# Substitutions in a minibinder against a phage DUF4288 protein

The target was a DUF4288 domain-containing protein from an unclassified Caudoviricetes phage, possibly one domain of the full protein. Its site was mostly loops, with some helix, and mixed acidic side chains with aromatic and aliphatic ones.

Target sequence: MGWSIALIQNTVVVPEEERMAVAKKLIKVTDKFWDVDETISGVDAMNVVFYGGKLEFDGDDMEHMDYVTGNDEACAALAAAGATGRLTFGSLEGDNRGTFWGVEFASGHYRRLRATTADINWNIGTSIPA

Starting binder, 88 residues: PNVSRKRAKLLYKAIIKKFAQKNGIKELSPLQSKIISTIVRLLVESLFEGADYEAEIRAYIRALGFNDEQVDELMALLKEKAEELAAE

Computed backbone of the complex, before any changes:
């Protein structure tokens, strides 16, 4: 039950008019929703997939915490719906600790992102005397 | 009932999330998300195993930040959904 994968950033925005359709597509193409009836209404689909207009990621479902970034069909559906922004995750435990991955959406396309802790670039503040 | 446990879980969660948005919760904190998941687990256990977790569910709804009227309202919506799912 530990938090071995964490959501790092989610700035993804899907145009409101596309949310119902893309939600139904995500339900169809991802393992997270394998047993949802494909006749689900668009409104119900939207409420399953989104909260407040943002894709929701459930830490209690660790097996499907990141059901998007590694799934080409899901990413393509979001891109085709006009998604923009970044969705990134990081591993906080185990052998992959300190690795980060994600996807960035723009202009009807997506690209994958990756990083490790070696990619941290610290902004250096002013020195404060004792 | 004929509904699967996973489908029931998702539909209950959708009701709770819609209620929370309507009542002013614009974003879910990690704690709020965990409380919702707990409520849903108890609802699914009640639906499939016949257990009565109403008092616990009401307490968790209150922990989301809802007053007694909101707790009553959400509980009524969840009971209505439970009847629909049991009849499928």
């Amino acid at each position: 039950m530990g938090w071995s994968i964490a959501l790092i950033q989610n700035t993804v925005v899907v145009p409101e008019e596309e949310r119902m359709a893309v939600a139904k597509k995500l339900i169809k193409v991802t393992d997270k929703f394998w047993d949802v009836d494909e006749t689900i209404s668009g409104v119900d689909a939207m409420n399953v997939v989104f909260y407040g207009g943002k894709l929701e990621f459930d830490g209690d479902d660790m097996e499907h915490m990141d059901y998007v970034t590694g799934n080409d069909e899901a990413c393509a559906a979001l891109a085709a719906a006009g998604a923009t922004g970044r969705l990134t995750f990081g591993s906080l435990e185990g052998d992959n600790r300190g690795t980060f991955w994600g996807v960035e959406f723009a202009s009807g396309h997506y690209r994958r992102l990756r990083a490790t802790t070696a990619d941290i670039n610290w902004n250096i503040g002013t020195s404060i005397p004792a | 009932p004929n509904v699967s446990r996973k489908r029931a879980k998702l539909l209950y969660k959708a009701i709770i999330k819609k209620f929370a948005q309507k009542n002013g919760i614009k974003e879910l904190s990690p704690l709020q998300s965990k409380i919702i998941s707990t409520i849903v687990r108890l609802l699914v256990e009640s639906l499939f195993e016949g257990a009565d977790y109403e008092a616990e569910i009401r307490a968790y709804i209150r922990a989301l930040g809802f007053n007694d009227e909101q707790v009553d309202e959400l509980m009524a919506l969840l009971k209505e959904k439970a009847e629909e799912l049991a009849a499928e």

All structures and changes in binding were computed, and none was measured. Each trial made one substitution in the best binder design so far.

## Helix 1 at position 17

The first trial changed Lys17 to His. The lysine had hydrogen-bonded to the target backbone at Asn47, Val48 and Phe50, rested against Tyr51 and formed a salt bridge with Glu56. With histidine, the binder was predicted to become much tighter, and the substitution was kept. His17 retained only the Asn47 hydrogen bond and lay against Asn47, Tyr51 and Glu56, while the binder's Leu10 gained contact with target Val36 and Ile40. A compact ring may have let the helix seat better.

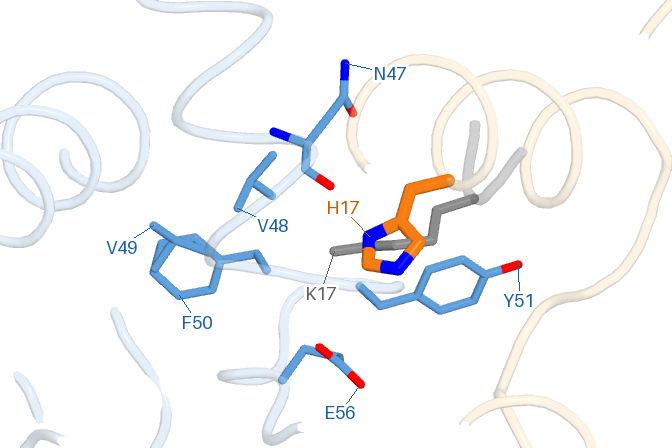
Lys17 to His near target Asn47, Tyr51 and Glu56, with the old side chain gray, the new one orange and target residues blue. Here and below, any dashes link polar atoms that lie close in one sampled model; the text goes by what most predictions agree on, which may be fewer bonds.

Next came His17 to Arg, replacing the ring held against target Asn47. In the model, this left the binder worse at binding, so histidine stayed. Arginine hydrogen-bonded to the target's Val48 backbone instead. Like lysine, it was perhaps too long and flexible here.

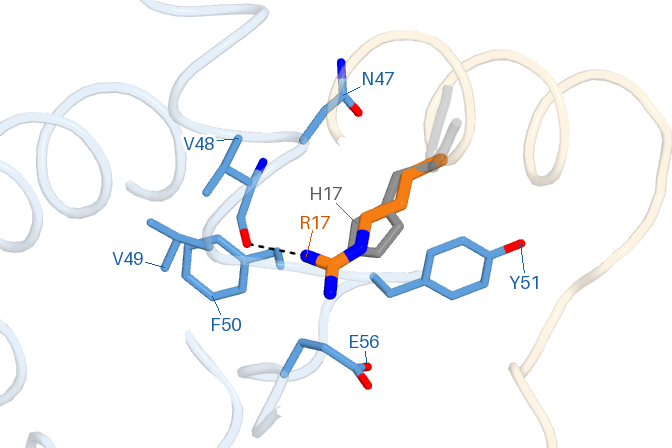
His17 to Arg near target Asn47, Val48, Tyr51 and Glu56.

## The loop after helix 1

Glu27, which only grazed target Tyr51, was changed to Ile. The variant was expected to bind far less strongly and was dropped. No reliable complex emerged, and so marginal a contact did not explain the loss.

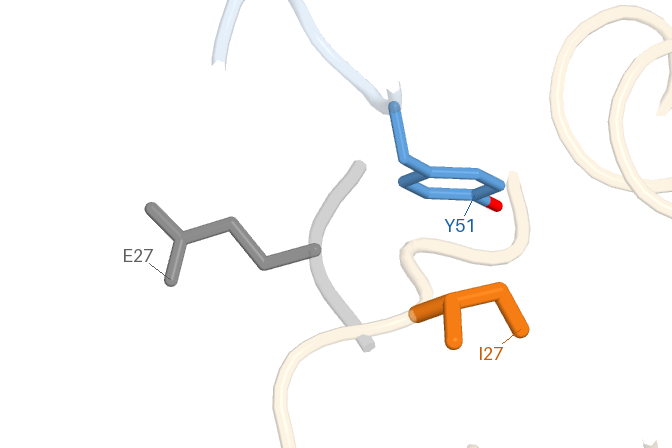
Glu27 to Ile near target Tyr51, laid onto the earlier design's pose.

Ile25 to Tyr altered a residue whose backbone hydrogen-bonded to target Tyr51. The prediction was for less avid binding than the best design so far. The backbone bond survived, so the contacts offered no explanation.

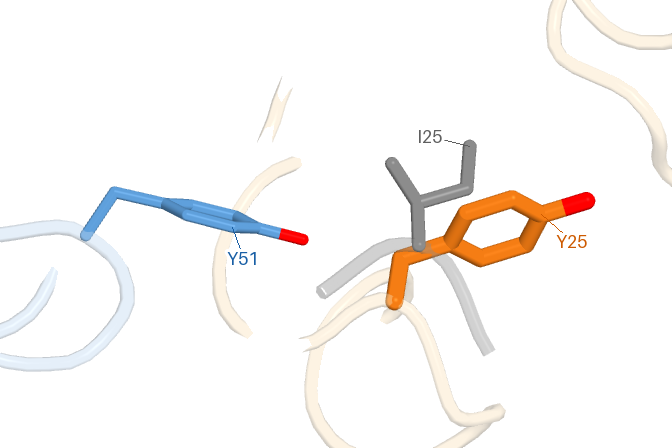
Ile25 to Tyr beside target Tyr51.

## The first turns of helix 1

Arg7, which touched target Val36 and hydrogen-bonded to Thr39, was changed to Glu. The computed verdict was an impaired binder. Glutamate lost those contacts and sat against target Asp37, where like charges probably repelled.

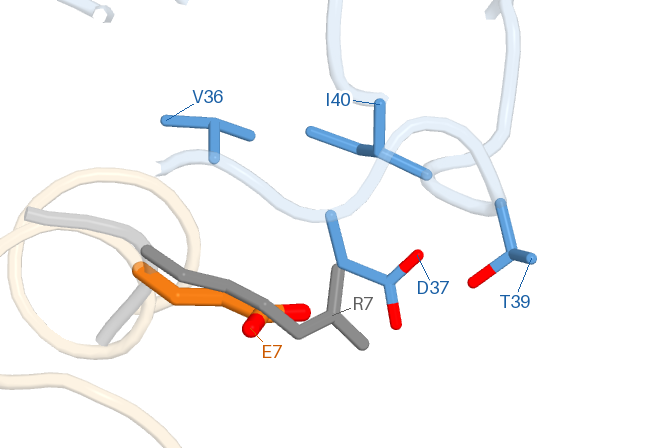
Arg7 to Glu near target Val36, Asp37 and Thr39.

Leu11 to Met replaced a side chain that just brushed target Asp44. This was predicted to reduce binding. Methionine reached target Ile40, but the binder's Leu10 lost its contact there, suggesting that one neighbour had merely displaced the other.

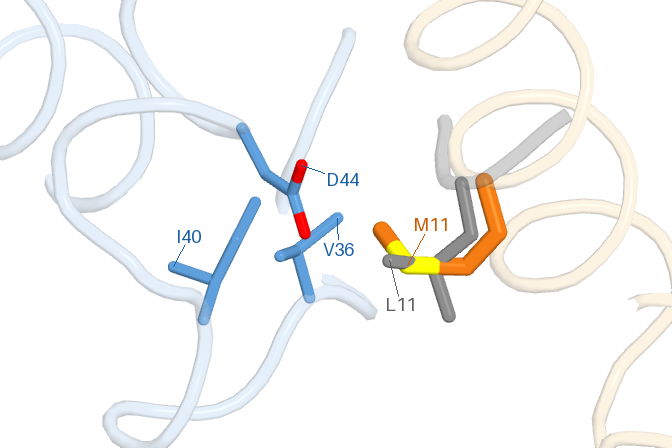
Leu11 to Met near target Ile40 and Asp44.

Lys13, then in a salt bridge with target Glu56, was changed to Asn. The binder became far weaker in the prediction and had no dependable placement. Short, neutral asparagine presumably could not replace a charge reaching toward this acidic surface.

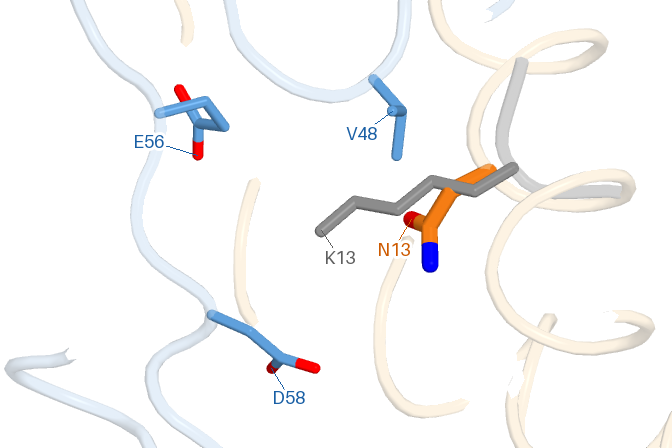
Lys13 to Asn near target Val48, Glu56 and Asp58.

Arg7 to Tyr revisited the contacts with target Val36 and Thr39. The modelled binder appeared much worse at binding, and its position was uncertain. Together with the glutamate result, this suggested a preference for a flexible, positive side chain near target Asp37.

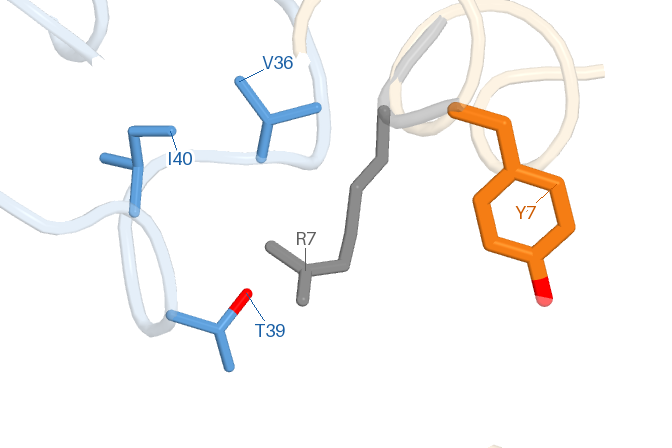
Arg7 to Tyr near target Val36, Thr39 and Ile40, laid onto the earlier design's pose.

Ala14, lying against target Asp44, was changed to Phe. Binding was expected to be much less strong. No convincing arrangement was found, probably because a large ring could not fit where the helix approached the target so closely.

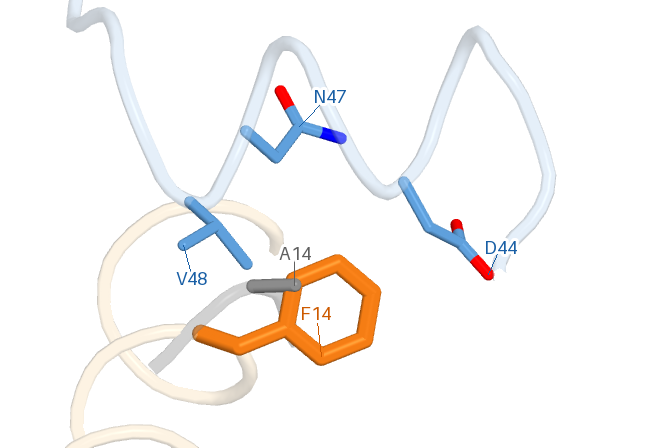
Ala14 to Phe near target Asp44, Asn47 and Val48.

## The loop and the face of helix 1

Glu27 to Leu returned to the loop residue at the edge of target Tyr51. The mutant was predicted to bind far less avidly than the best design so far. As with isoleucine, the complex was poorly defined. This loop position may need a polar or charged residue, though the contacts could not establish that.

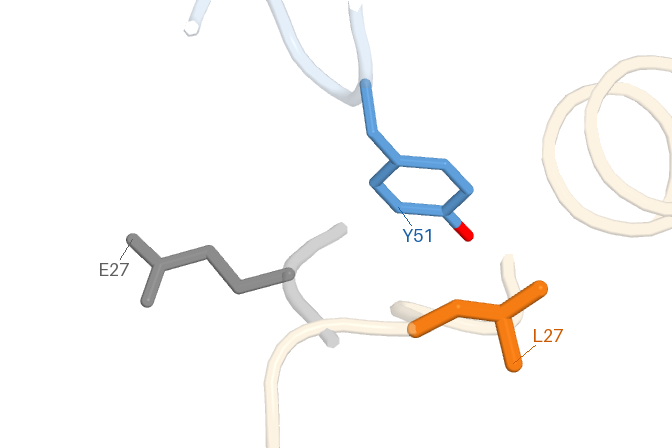
Glu27 to Leu near target Tyr51, laid onto the earlier design's pose.

Lys6 to Leu replaced a hydrogen bond to the target's Asp31 backbone and a contact with Trp34. The computed verdict was a roughly equivalent binder, and lysine was retained. Leucine settled against target Phe33, while the binder's Leu10 lost Ile40. The gains and losses may have cancelled.

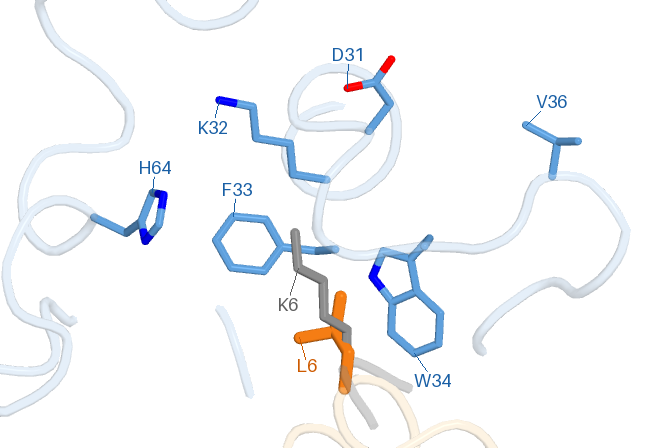
Lys6 to Leu near target Asp31, Phe33 and Trp34.

Ala14, still against target Asp44, was next changed to Ser. This was predicted to enhance binding and was carried forward. Serine hydrogen-bonded to target Asp44 and Asn47, and the binder's Leu10 and Leu11 gained contacts with Asp44 and Ile40, respectively. The hydroxyl apparently satisfied polar partners in a space too tight for phenylalanine.

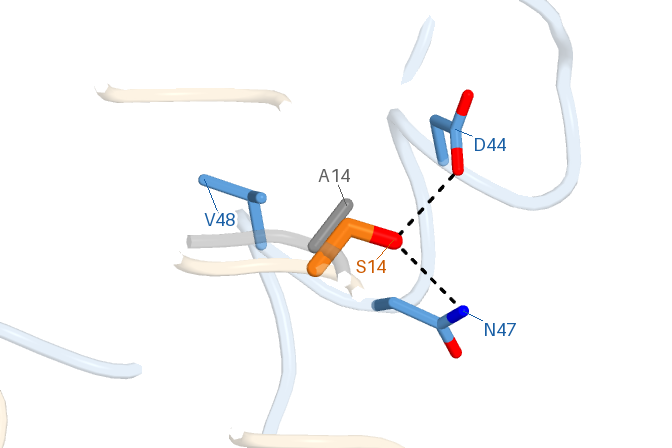
Ala14 to Ser near target Asp44, Asn47 and Val48.

In the loop, Leu28, which rested on target Tyr51, was changed to His. The modelled binder became much weaker. Histidine scarcely reached the tyrosine, and the binder's Ile25 also stopped packing against it, suggesting that the ring needed nonpolar cover from this loop.

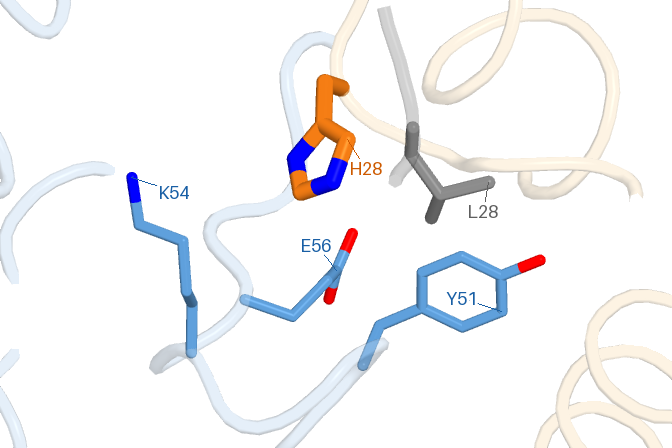
Leu28 to His near target Tyr51, Lys54 and Glu56.

Lys18 to Gln altered a helix 1 residue in only glancing contact with target Asn47. In the model, the binder appeared better at binding, and glutamine was kept. It touched Asn47 just as lightly, so the contacts left the gain unexplained.

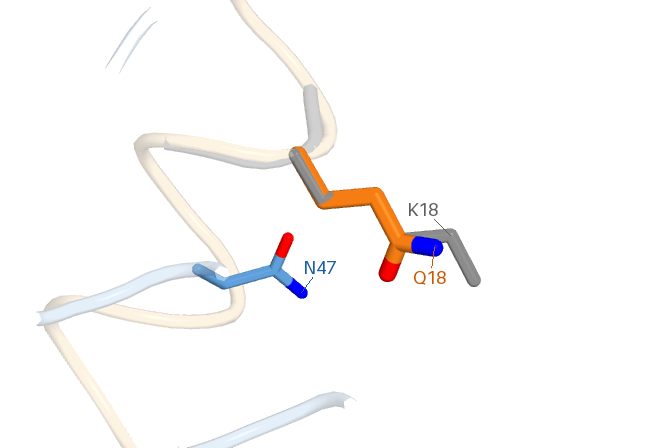
Lys18 to Gln beside target Asn47.

Ser14 to Ala then removed the hydroxyl bonded to target Asp44 and Asn47, with Gln18 now present. The variant was expected to bind far less strongly, so serine stayed. Alanine still touched Asp44 but made neither hydrogen bond, and the binder's Lys13 came close to the like-charged target Lys32. The reversal supported the hydroxyl as the source of serine's advantage.

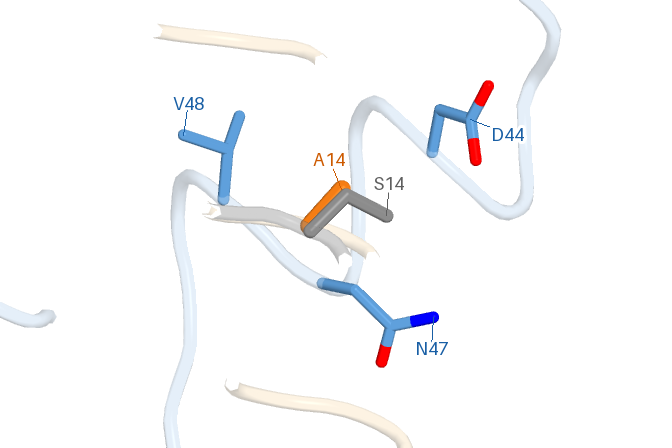
Ser14 to Ala near target Asp44, Asn47 and Val48.

## Helix 2 and the Ile40 patch of the target

The binder's Ser33, in helix 2 and hydrogen-bonded to target Glu56, was changed to Asn. The mutant was predicted to bind about as well as the best design so far and was not adopted. Asparagine kept the bond, so either small polar group seemed adequate.

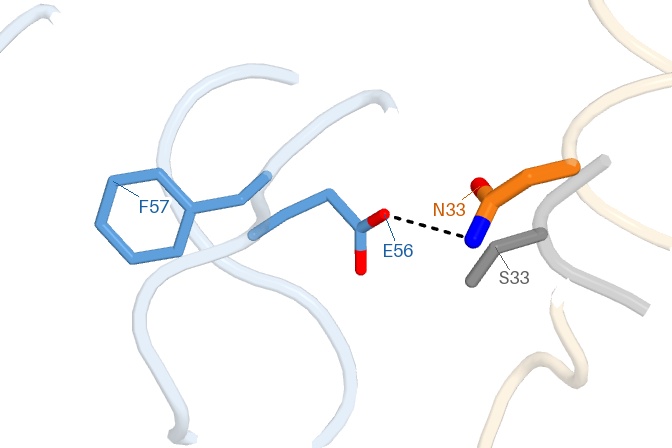
Ser33 to Asn near target Glu56 and Phe57.

Leu11 in helix 1, by now against target Ile40 and Asp44, was changed to Phe. The computed verdict was an impaired binder. Phenylalanine lost Ile40, and the binder's Lys6 lost its bond to the target's Lys32 backbone. Since methionine had also fared worse, leucine's shorter, branched shape probably fitted best.

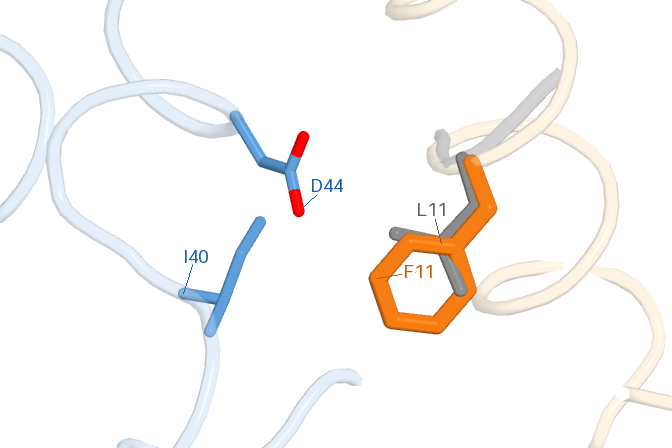
Leu11 to Phe near target Ile40 and Asp44.

## The whole interface

The best design overall carried Lys17 to His, Ala14 to Ser and Lys18 to Gln. It was predicted to bind far better than the starting binder, with a confidently modelled interface.

Final binder: PNVSRKRAKLLYKSIIHQFAQKNGIKELSPLQSKIISTIVRLLVESLFEGADYEAEIRAYIRALGFNDEQVDELMALLKEKAEELAAE

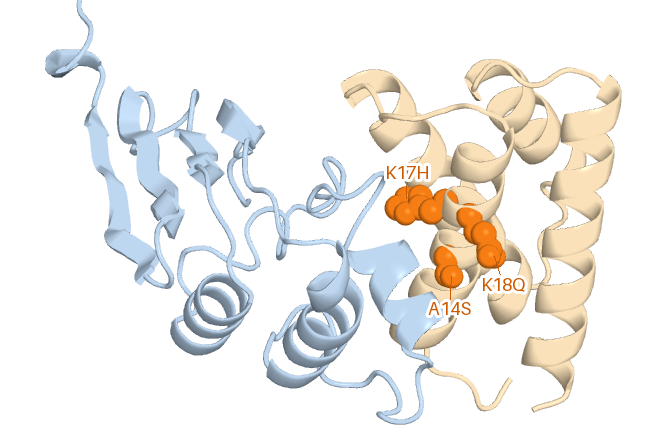
The final complex, with the target pale blue, the binder pale orange and the side chains that differ from the start as orange spheres.

The predictions favored an interface carried mainly by binder helix 1, with a small hydroxyl at position 14 for target Asp44 and Asn47, and histidine at 17 against Tyr51 and Glu56. Leu10 and Leu11 covered the target's Ile40 region, while Ala20, Gln21, Ile25 and Leu28 surrounded its Tyr51. Helix 2 offered Ser33, Lys34 and Ser37 to target Glu56, Asp60 and Asp58, respectively. Long, positive side chains were preferred at binder positions 7 and 13, as was glutamine over lysine at 18, for unclear reasons. Positions 6 and 33 each tolerated the alternative tried.

The predictions argued against aromatic rings at binder positions 7, 11, 14 and 25, methionine at 11, long cations at 17, an acid facing target Asp37, aliphatic replacements for Glu27 and histidine in place of Leu28.